Tuning a nanobody against a LysR family regulator

The binder covered a mostly hydrophobic surface on a LysR family transcriptional regulator from Lactobacillaceae, made up of the last helix of the sequence shown, its N-terminus and a short stretch in between. The structures and outcomes described here were all predicted by computation, and none was measured in an experiment.

The target, possibly one domain of the full protein: MNLDQLKVFLTVSELGSFQKAAQANYVSQRAISQQMKRLEDELGVKLFIRGKNRVQLTSAGIFLKSAAKLF

The starting nanobody (VHH): QVQLQESGGGLVQAGGSLRLSCAASGNISSDYAMGWYRQAPGKEREFVAGIIRERLIYADSVKGRFTISRDNAKNTVYLQMNSLKPEDTAVYYCAALDLRSLRLYWGQGTQVTVSS

Predicted complex (target, then binder):
């Protein structure tokens, strides 16, 4: 895990939207979703709750968000 | 480098208690976020509890039953597990996230089995 991945994760989490995070990072929404899936695979845990209309974090996601704010 | 060693796992009856320990090598400081994860057979690894500086974070499934704590003098993190259920059966892993380097370290895991 690197700082860029963590910053993108924090952006998604705080904006509550993959689309808004994609706009802020000058990439497509699909690219943001793929980056987040790769982060989840690298950490071995799910960070986002699937099938929701809005961004919702798992408890692992909440833990990572709390850590990310300290950078 | 940080090395993590879990202990305290075992077989316990439903409703029982266990205390897991995670002894860290090296100098664990407040710059490490410490956590417990678990993985049941055929399932993904999931977060259980964590400490980030003074903040404690729990998965909803364990709130009110599990307590994470830290003993800085012993360089050790604990997970007190009460009111255990068969669905708590898993290998429990200690994790340390170095907040400076963003390195994530895993222990080798300890088996917890809750019989009904």
């Amino acid at each position: 895990m690197n700082l860029d991945q963590l910053k993108v994760f924090l952006t998604v989490s705080e904006l509550g939207s993959f689309q808004k995070a994609a706009q802020a990072n000058y990439v497509s929404q699909r690219a943001i979703s793929q980056q987040m899936k790769r982060l989840e695979d690298e950490l071995g845990v799910k960070l986002f709750i699937r099938g929701k209309n809005r961004v919702q974090l798992t408890s692992a996601g909440i833990f990572l968000k709390s850590a990310a704010k300290l950078f | 480098q940080v090395q993590l060693q879990e202990s305290g796992g075992g077989l316990v009856q439903a409703g029982g208690s266990l205390r897991l320990s995670c002894a860290a090598s090296g100098n664990i400081s407040s710059d490490y976020a410490m956590g417990w994860y678990r993985q049941a057979p055929g399932k993904e690894r999931e977060f259980v509890a964590g400490i980030i500086r003074e903040r404690l974070i729990y998965a909803d499934s364990v709130k009110g039953r599990f307590t994470i704590s830290r003993d800085n003098a012993k360089n050790t993190v604990y997970l007190q597990m009460n009111s255990l259920k068969p669905e708590d059966t898993a290998v429990y892993y200690c994790a340390a996230l170095d907040l400076r380097s963003l390195r994530l370290y895993w222990g080798q895991g300890t088996q917890v089995t809750v019989s009904s």

Numbering runs sequentially along each chain and follows no antibody scheme. At the start, the binder's CDR2, helped by Ala33 and framework Phe47, lay along the target helix carrying Phe63 and Leu70. CDR3 met the target's N-terminus and Phe71, and other framework residues covered its Val45 and Lys46. Each candidate was a single binder mutation made on the running best.

Once Ala59Met was made in CDR2, the predicted interaction with the target was undermined. The binder's alanine had only grazed the target's Ser59, and with methionine no reliable complex emerged. There may be little room for a long side chain here.

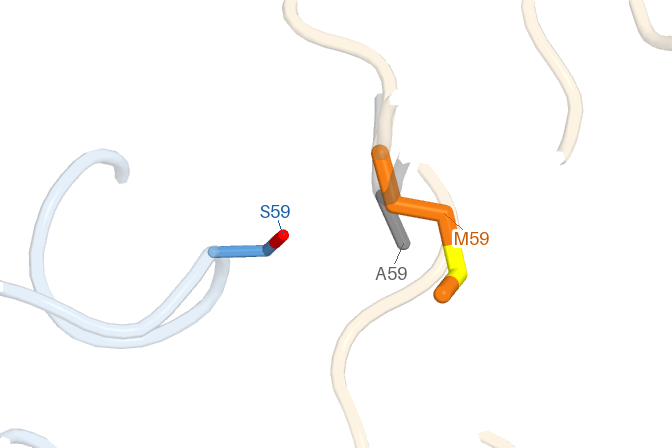
Ala59Met beside the target's Ser59, with the old side chain in gray, the new one in orange and target residues in blue. Dashes in these pictures mark polar contacts in a single prediction; only those that persist from model to model count as bonds in the text.

Grafting Arg100Gln onto the running best left its predicted grip about the same. Neither side chain at this CDR3 position made lasting contact with the target, which probably explains why the charge was dispensable. The mutation was not kept.

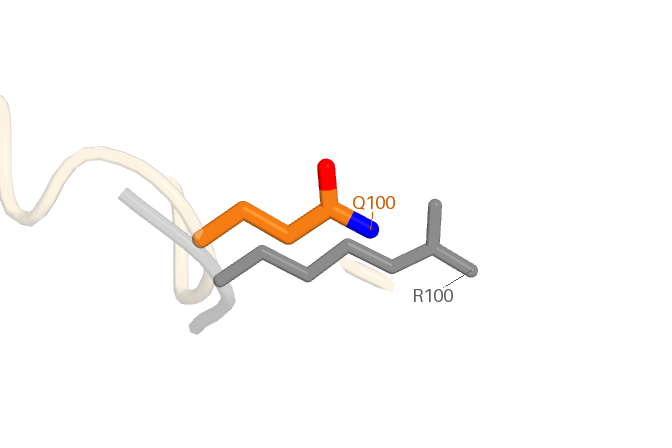
Arg100Gln, with no target residue near enough to be drawn.

The computed effect of Ala59Val was unfavorable for binding. Alanine's light touch on the target's Ser59 gave way to an uncertain binding mode. Valine is much shorter than methionine, so even modest extra bulk seemed unwelcome, and alanine stayed.

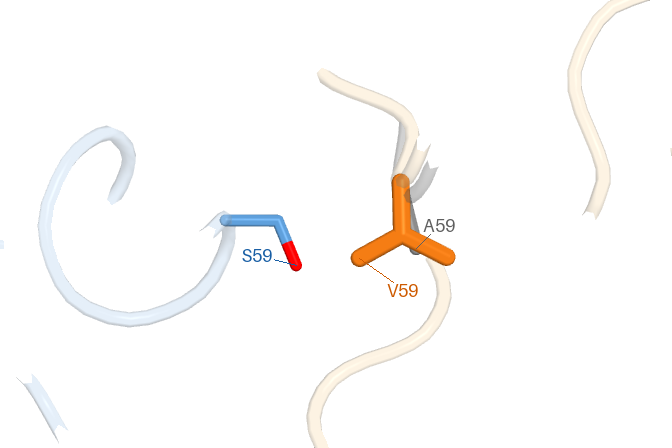
Ala59Val laid onto the earlier design's pose, next to the target's Ser59.

Arg53Lys in CDR2 was likely a wash for binding. Lysine, also long and positively charged, rested against the target's Leu70 as arginine had. The binder's Arg55 picked up a hydrogen bond to the target's Ser66, with no evident benefit, and Arg53 was retained.

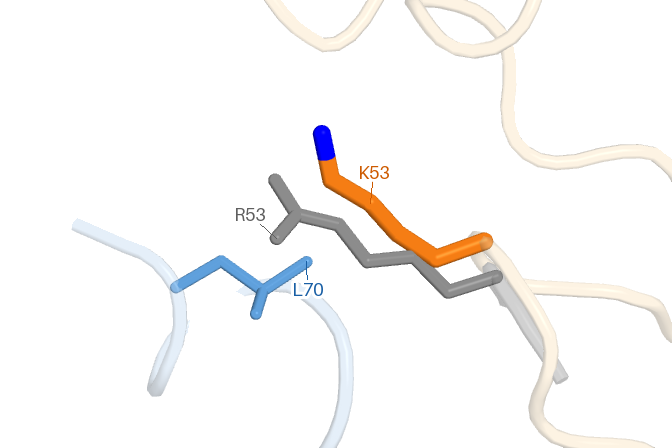
Arg53Lys alongside the target's Leu70.

With Leu97Lys installed in CDR3, the nanobody was predicted to be an inferior binder. Leucine had lain against the target's Met1, whereas the lysine variant could not be placed with confidence. Burying a charge in such oily surroundings was probably costly.

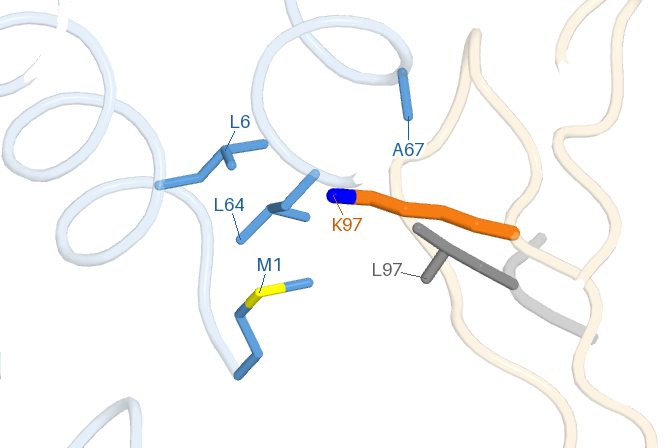
Leu97Lys among the target's Met1, Leu6, Leu64 and Ala67.

The binder with Ile51Val in CDR2 was expected to bind about as avidly as the running best. Both side chains merely brushed the target's Phe63, so removing a methyl group changed little direct contact. The starting design remained the running best.

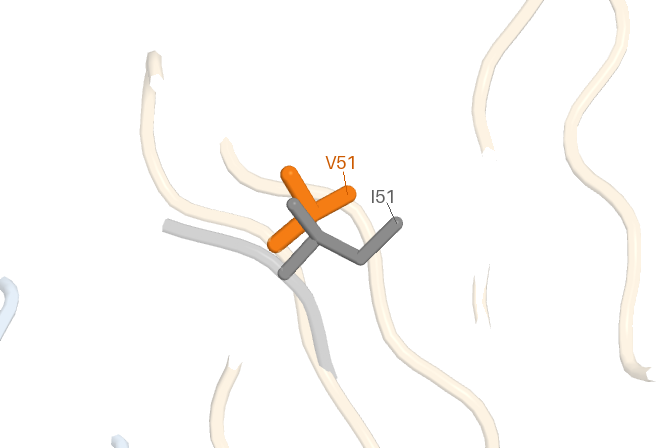
Ile51Val, shown without target residues because none lies close enough.

Once Leu99Phe was made in CDR3, the modelled interaction was strengthened. Leucine had reached only the target's Phe71, while phenylalanine also met Leu6, Leu64, Ala67 and Ala68. The binder's Asp31, Ile52 and Arg53 gained contact with Phe71, although its Leu102 let go of the target's Leu6. The larger ring apparently filled a hydrophobic hollow, and this candidate became the running best.

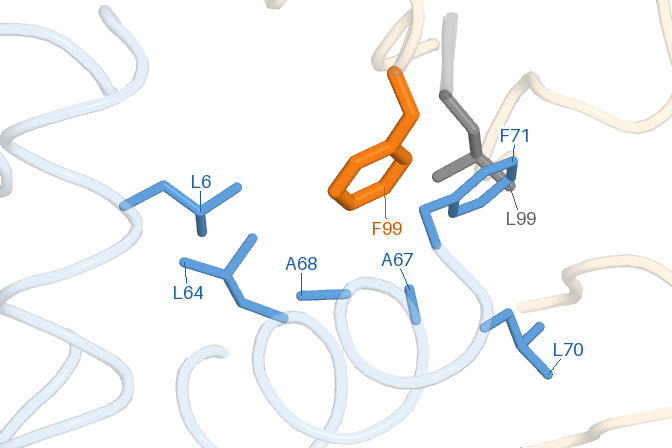
Leu99Phe with the target's Leu6, Leu64, Ala67, Ala68, Leu70 and Phe71.

Grafting Arg55Glu onto the running best greatly loosened its predicted grip. In that design, this CDR2 arginine had hydrogen-bonded to the target's Ser66, including its backbone, and leaned on Leu70. Glutamate gave no dependable pose. It is shorter, oppositely charged and unable to donate those bonds, any of which could have mattered.

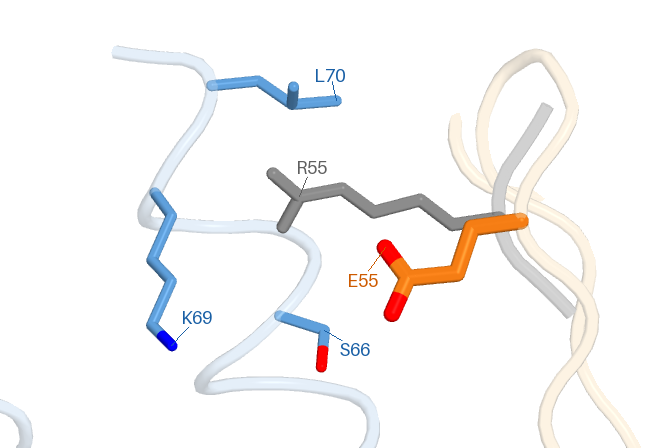
Arg55Glu near the target's Ser66, Lys69 and Leu70.

The computed effect of Ile57Phe in CDR2 was favorable for binding. Isoleucine had touched the target's Ile62 and Phe63, and phenylalanine covered Phe63 and Ser66 instead. The binder's Arg55 lost its hydrogen bonds to Ser66, which suggests that aromatic packing here was worth more than they were. The mutation was carried forward alongside Phe99.

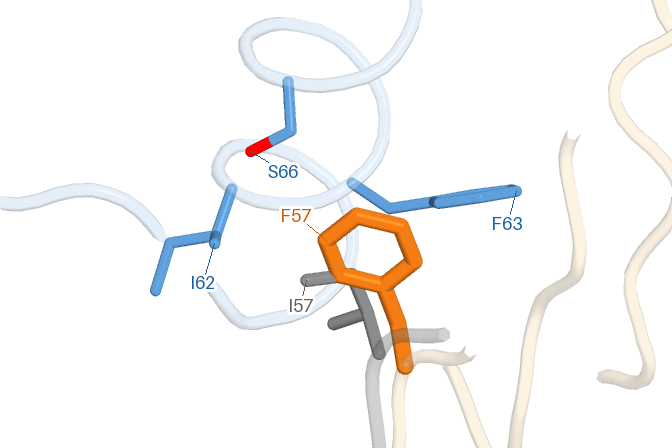
Ile57Phe against the target's Ile62, Phe63 and Ser66.

The reversion Phe99Leu was likely a major setback for binding. Leucine kept the target's Phe71 but gave up Leu64, Ala67 and Ala68. The binder's Asp31 and Ile52 also lost Phe71, and Ile52 slipped from Leu70 to Ser66. A new contact between the binder's Leu102 and Phe71 did not make up for this, so the ring seemed to support its neighbors' packing as well as its own.

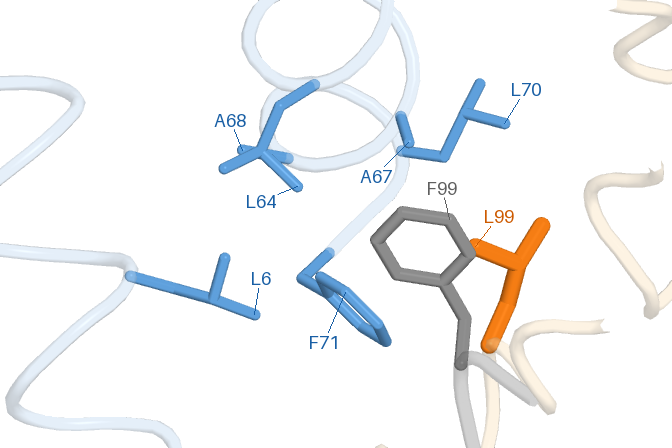
Phe99Leu facing the target's Leu6, Leu64, Ala67, Ala68, Leu70 and Phe71.

With Asp31Ser installed in CDR1, the nanobody was predicted to be a far inferior binder. Aspartate had sat against the target's Phe71, and the smaller serine made no persistent contact. The binder's Ile52 and Arg53 lost Phe71 too, its Arg55 lost Leu70, and Ile52 gained Ser66. Although aspartate is an unusual partner for an aromatic ring, it may have helped hold the loops around this end of the helix.

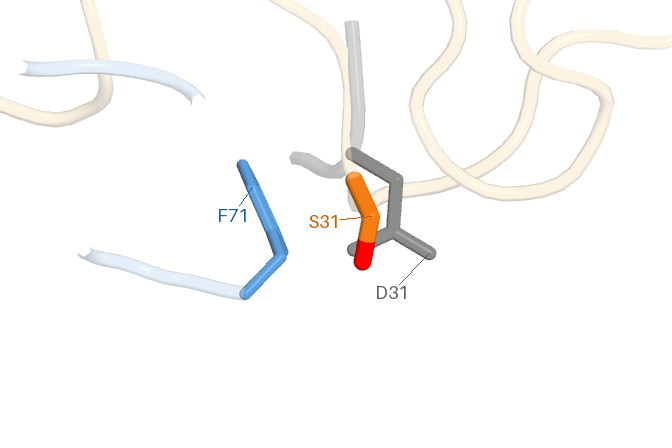
Asp31Ser next to the target's Phe71.

The binder with Arg53Tyr was expected to bind much less avidly than the running best. Arginine had lain against the target's Phe71, and tyrosine left the complex poorly defined. Since lysine was tolerated earlier, this position may prefer a flexible, positive side chain to a rigid ring.

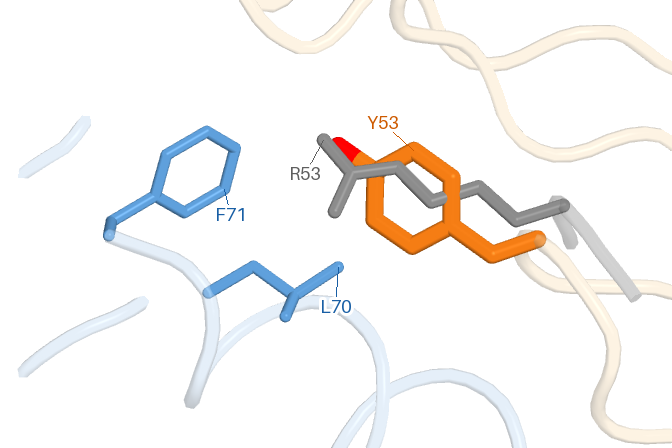
Arg53Tyr by the target's Leu70 and Phe71.

Once Ile51Val was made again, now with Phe57 and Phe99 present, the predicted interaction was badly undermined. Either side chain still only skimmed the target's Phe63, so that contact does not explain the result. Elsewhere, the binder's Asp31 and Ile52 lost Phe71, and Ile52 traded Leu70 for Ser66. Ile51 may have braced CDR2 in this arrangement, and a mutation that was neutral in one background did not stay neutral in another.

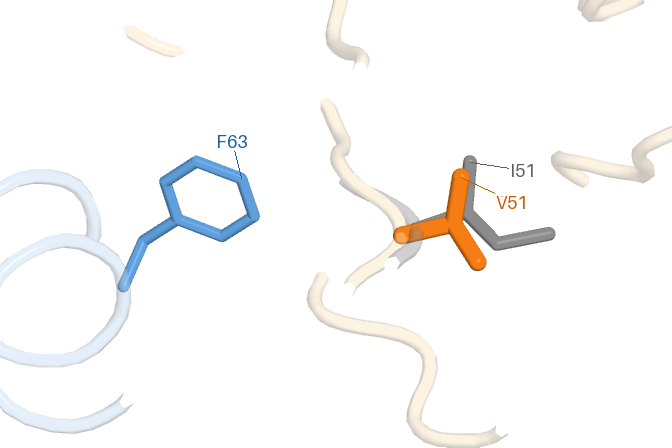
Ile51Val near the target's Phe63.

Grafting Ile52Val onto the running best improved its predicted grip. Valine kept this CDR2 position's contacts with the target's Ala67, Leu70 and Phe71. New hydrogen bonds ran from the binder's Arg53 to the backbone of Leu70 and from framework Trp106 to the backbone of Leu43, while Phe99 lost the target's Leu64. The smaller side chain perhaps let the binder settle more snugly, and this candidate became the running best.

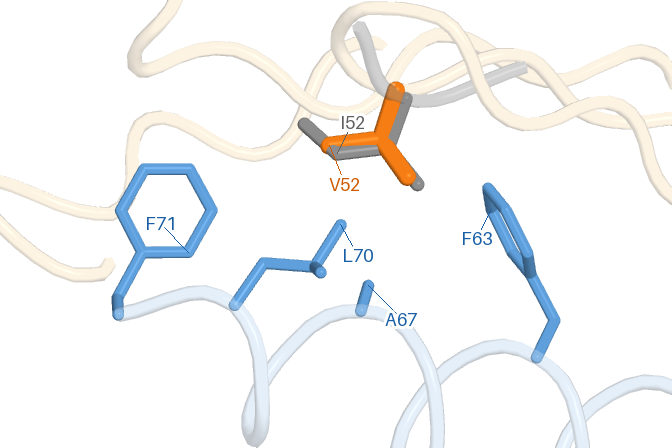
Ile52Val with the target's Phe63, Ala67, Leu70 and Phe71.

The computed effect of Gly50Glu in CDR2 was strongly unfavorable for binding. Glycine had just reached the target's Phe63, and with glutamate no convincing pose was found. A charged side chain would probably crowd this nonpolar face of the helix, so glycine's slight contact did not imply spare room.

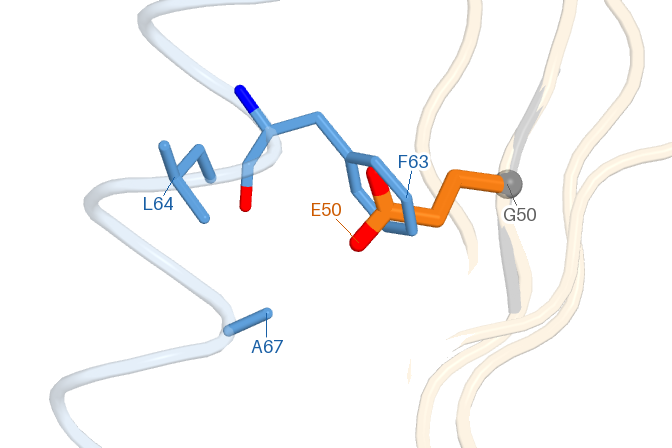
Gly50Glu laid onto the earlier design's pose, by the target's Phe63, Leu64 and Ala67.

Leu104Phe in CDR3 was likely a wash for binding. The ring kept leucine's contact with the target's Leu43 and added Glu42, and the binder's Phe99 touched the target's Leu6. The extra contact brought no clear gain, so leucine stayed.

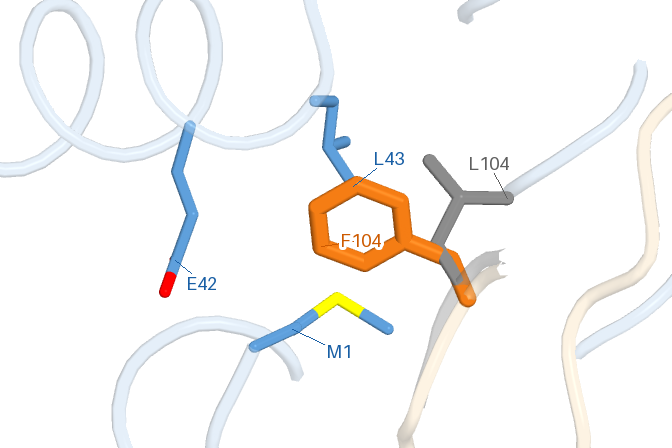
Leu104Phe near the target's Met1, Glu42 and Leu43.

With Val52Trp installed, the nanobody was predicted to be a much poorer binder. Valine had fitted against the target's Ala67, Leu70 and Phe71, whereas tryptophan yielded no trustworthy complex. Taken with valine's edge over isoleucine, this pointed to a tight space.

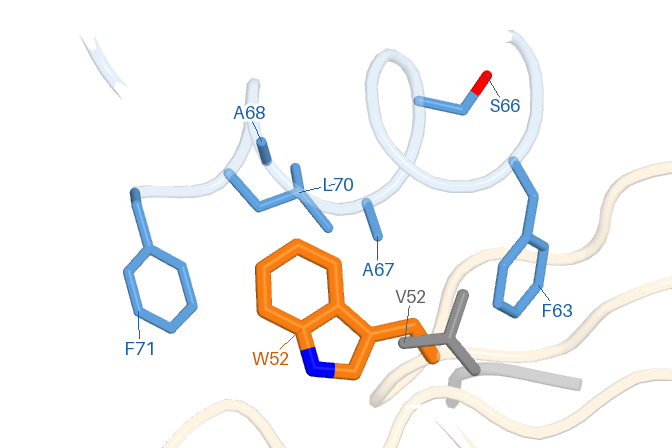
Val52Trp amid the target's Phe63, Ser66, Ala67, Ala68, Leu70 and Phe71.

The binder with Phe57Glu was expected to bind far less avidly than the running best. The ring had covered the target's Phe63 and Ser66, and the glutamate variant had no well-defined placement. Both isoleucine and phenylalanine had offered Phe63 a nonpolar surface, which a carboxylate presumably could not replace.

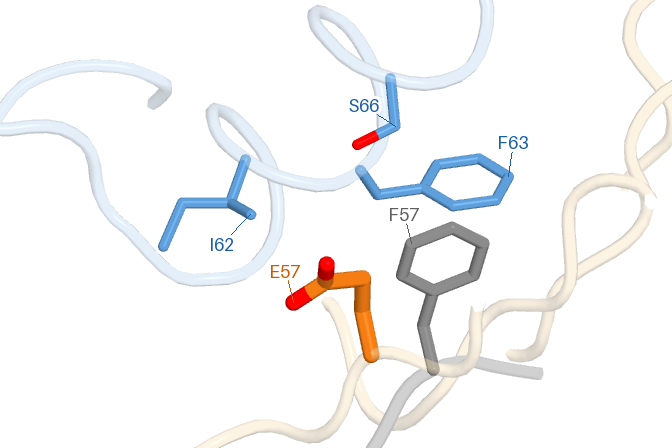
Phe57Glu beside the target's Ile62, Phe63 and Ser66.

Once Phe99Leu was made in the Val52 background, the modelled interaction was severely undermined. Phenylalanine had contacted the target's Ala67, Ala68 and Phe71, and this time leucine produced no credible pose at all. The preference for the ring thus held in every background tried.

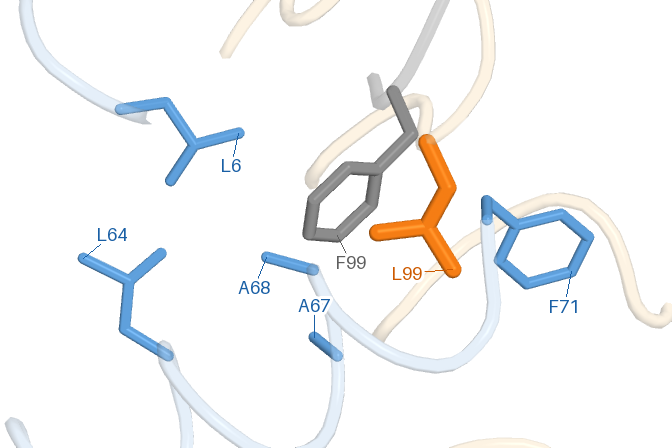
Phe99Leu with the target's Leu6, Leu64, Ala67, Ala68 and Phe71.

The best design overall carried Ile52Val, Ile57Phe and Leu99Phe. It was predicted to bind far better than the starting nanobody, with a confidently modelled interface.

Its sequence: QVQLQESGGGLVQAGGSLRLSCAASGNISSDYAMGWYRQAPGKEREFVAGIVRERLFYADSVKGRFTISRDNAKNTVYLQMNSLKPEDTAVYYCAALDFRSLRLYWGQGTQVTVSS

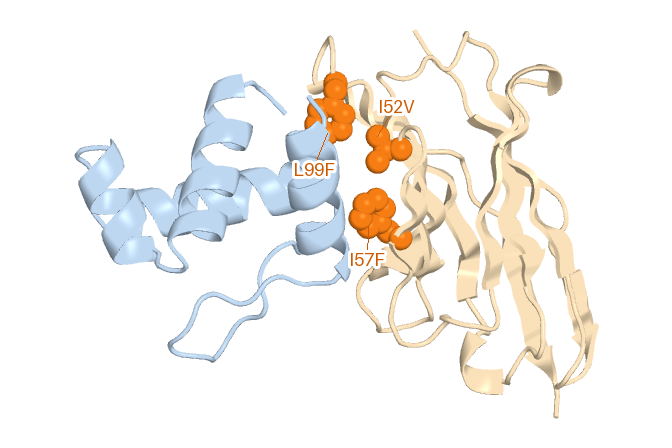
The final complex, with the target in pale blue, the binder in pale orange and the side chains that differ from the start as orange spheres.

For this target, the predictions favored close, mostly nonpolar packing along the helix from Phe63 to Phe71. On the binder, that meant phenylalanine at 99 against the target's Ala67, Ala68 and Phe71, phenylalanine at 57 over Phe63 and Ser66, and a compact valine at 52. Asp31 and a long, positive side chain at 53 completed the cover of Phe71, and Leu97 suited the target's Met1. The binder's Ala33, Tyr37, Glu44, Phe47, Leu102 and Trp106 also sat in the interface but were never varied, while positions 100 and 104 tolerated the one change each received.

The predictions argued against enlarging the binder's Gly50 or Ala59, placing tryptophan at 52 or tyrosine at 53, and introducing glutamate at 55 or 57 or lysine at 97. Once both phenylalanines were in place, they also argued against trimming Asp31, Ile51 or Phe99.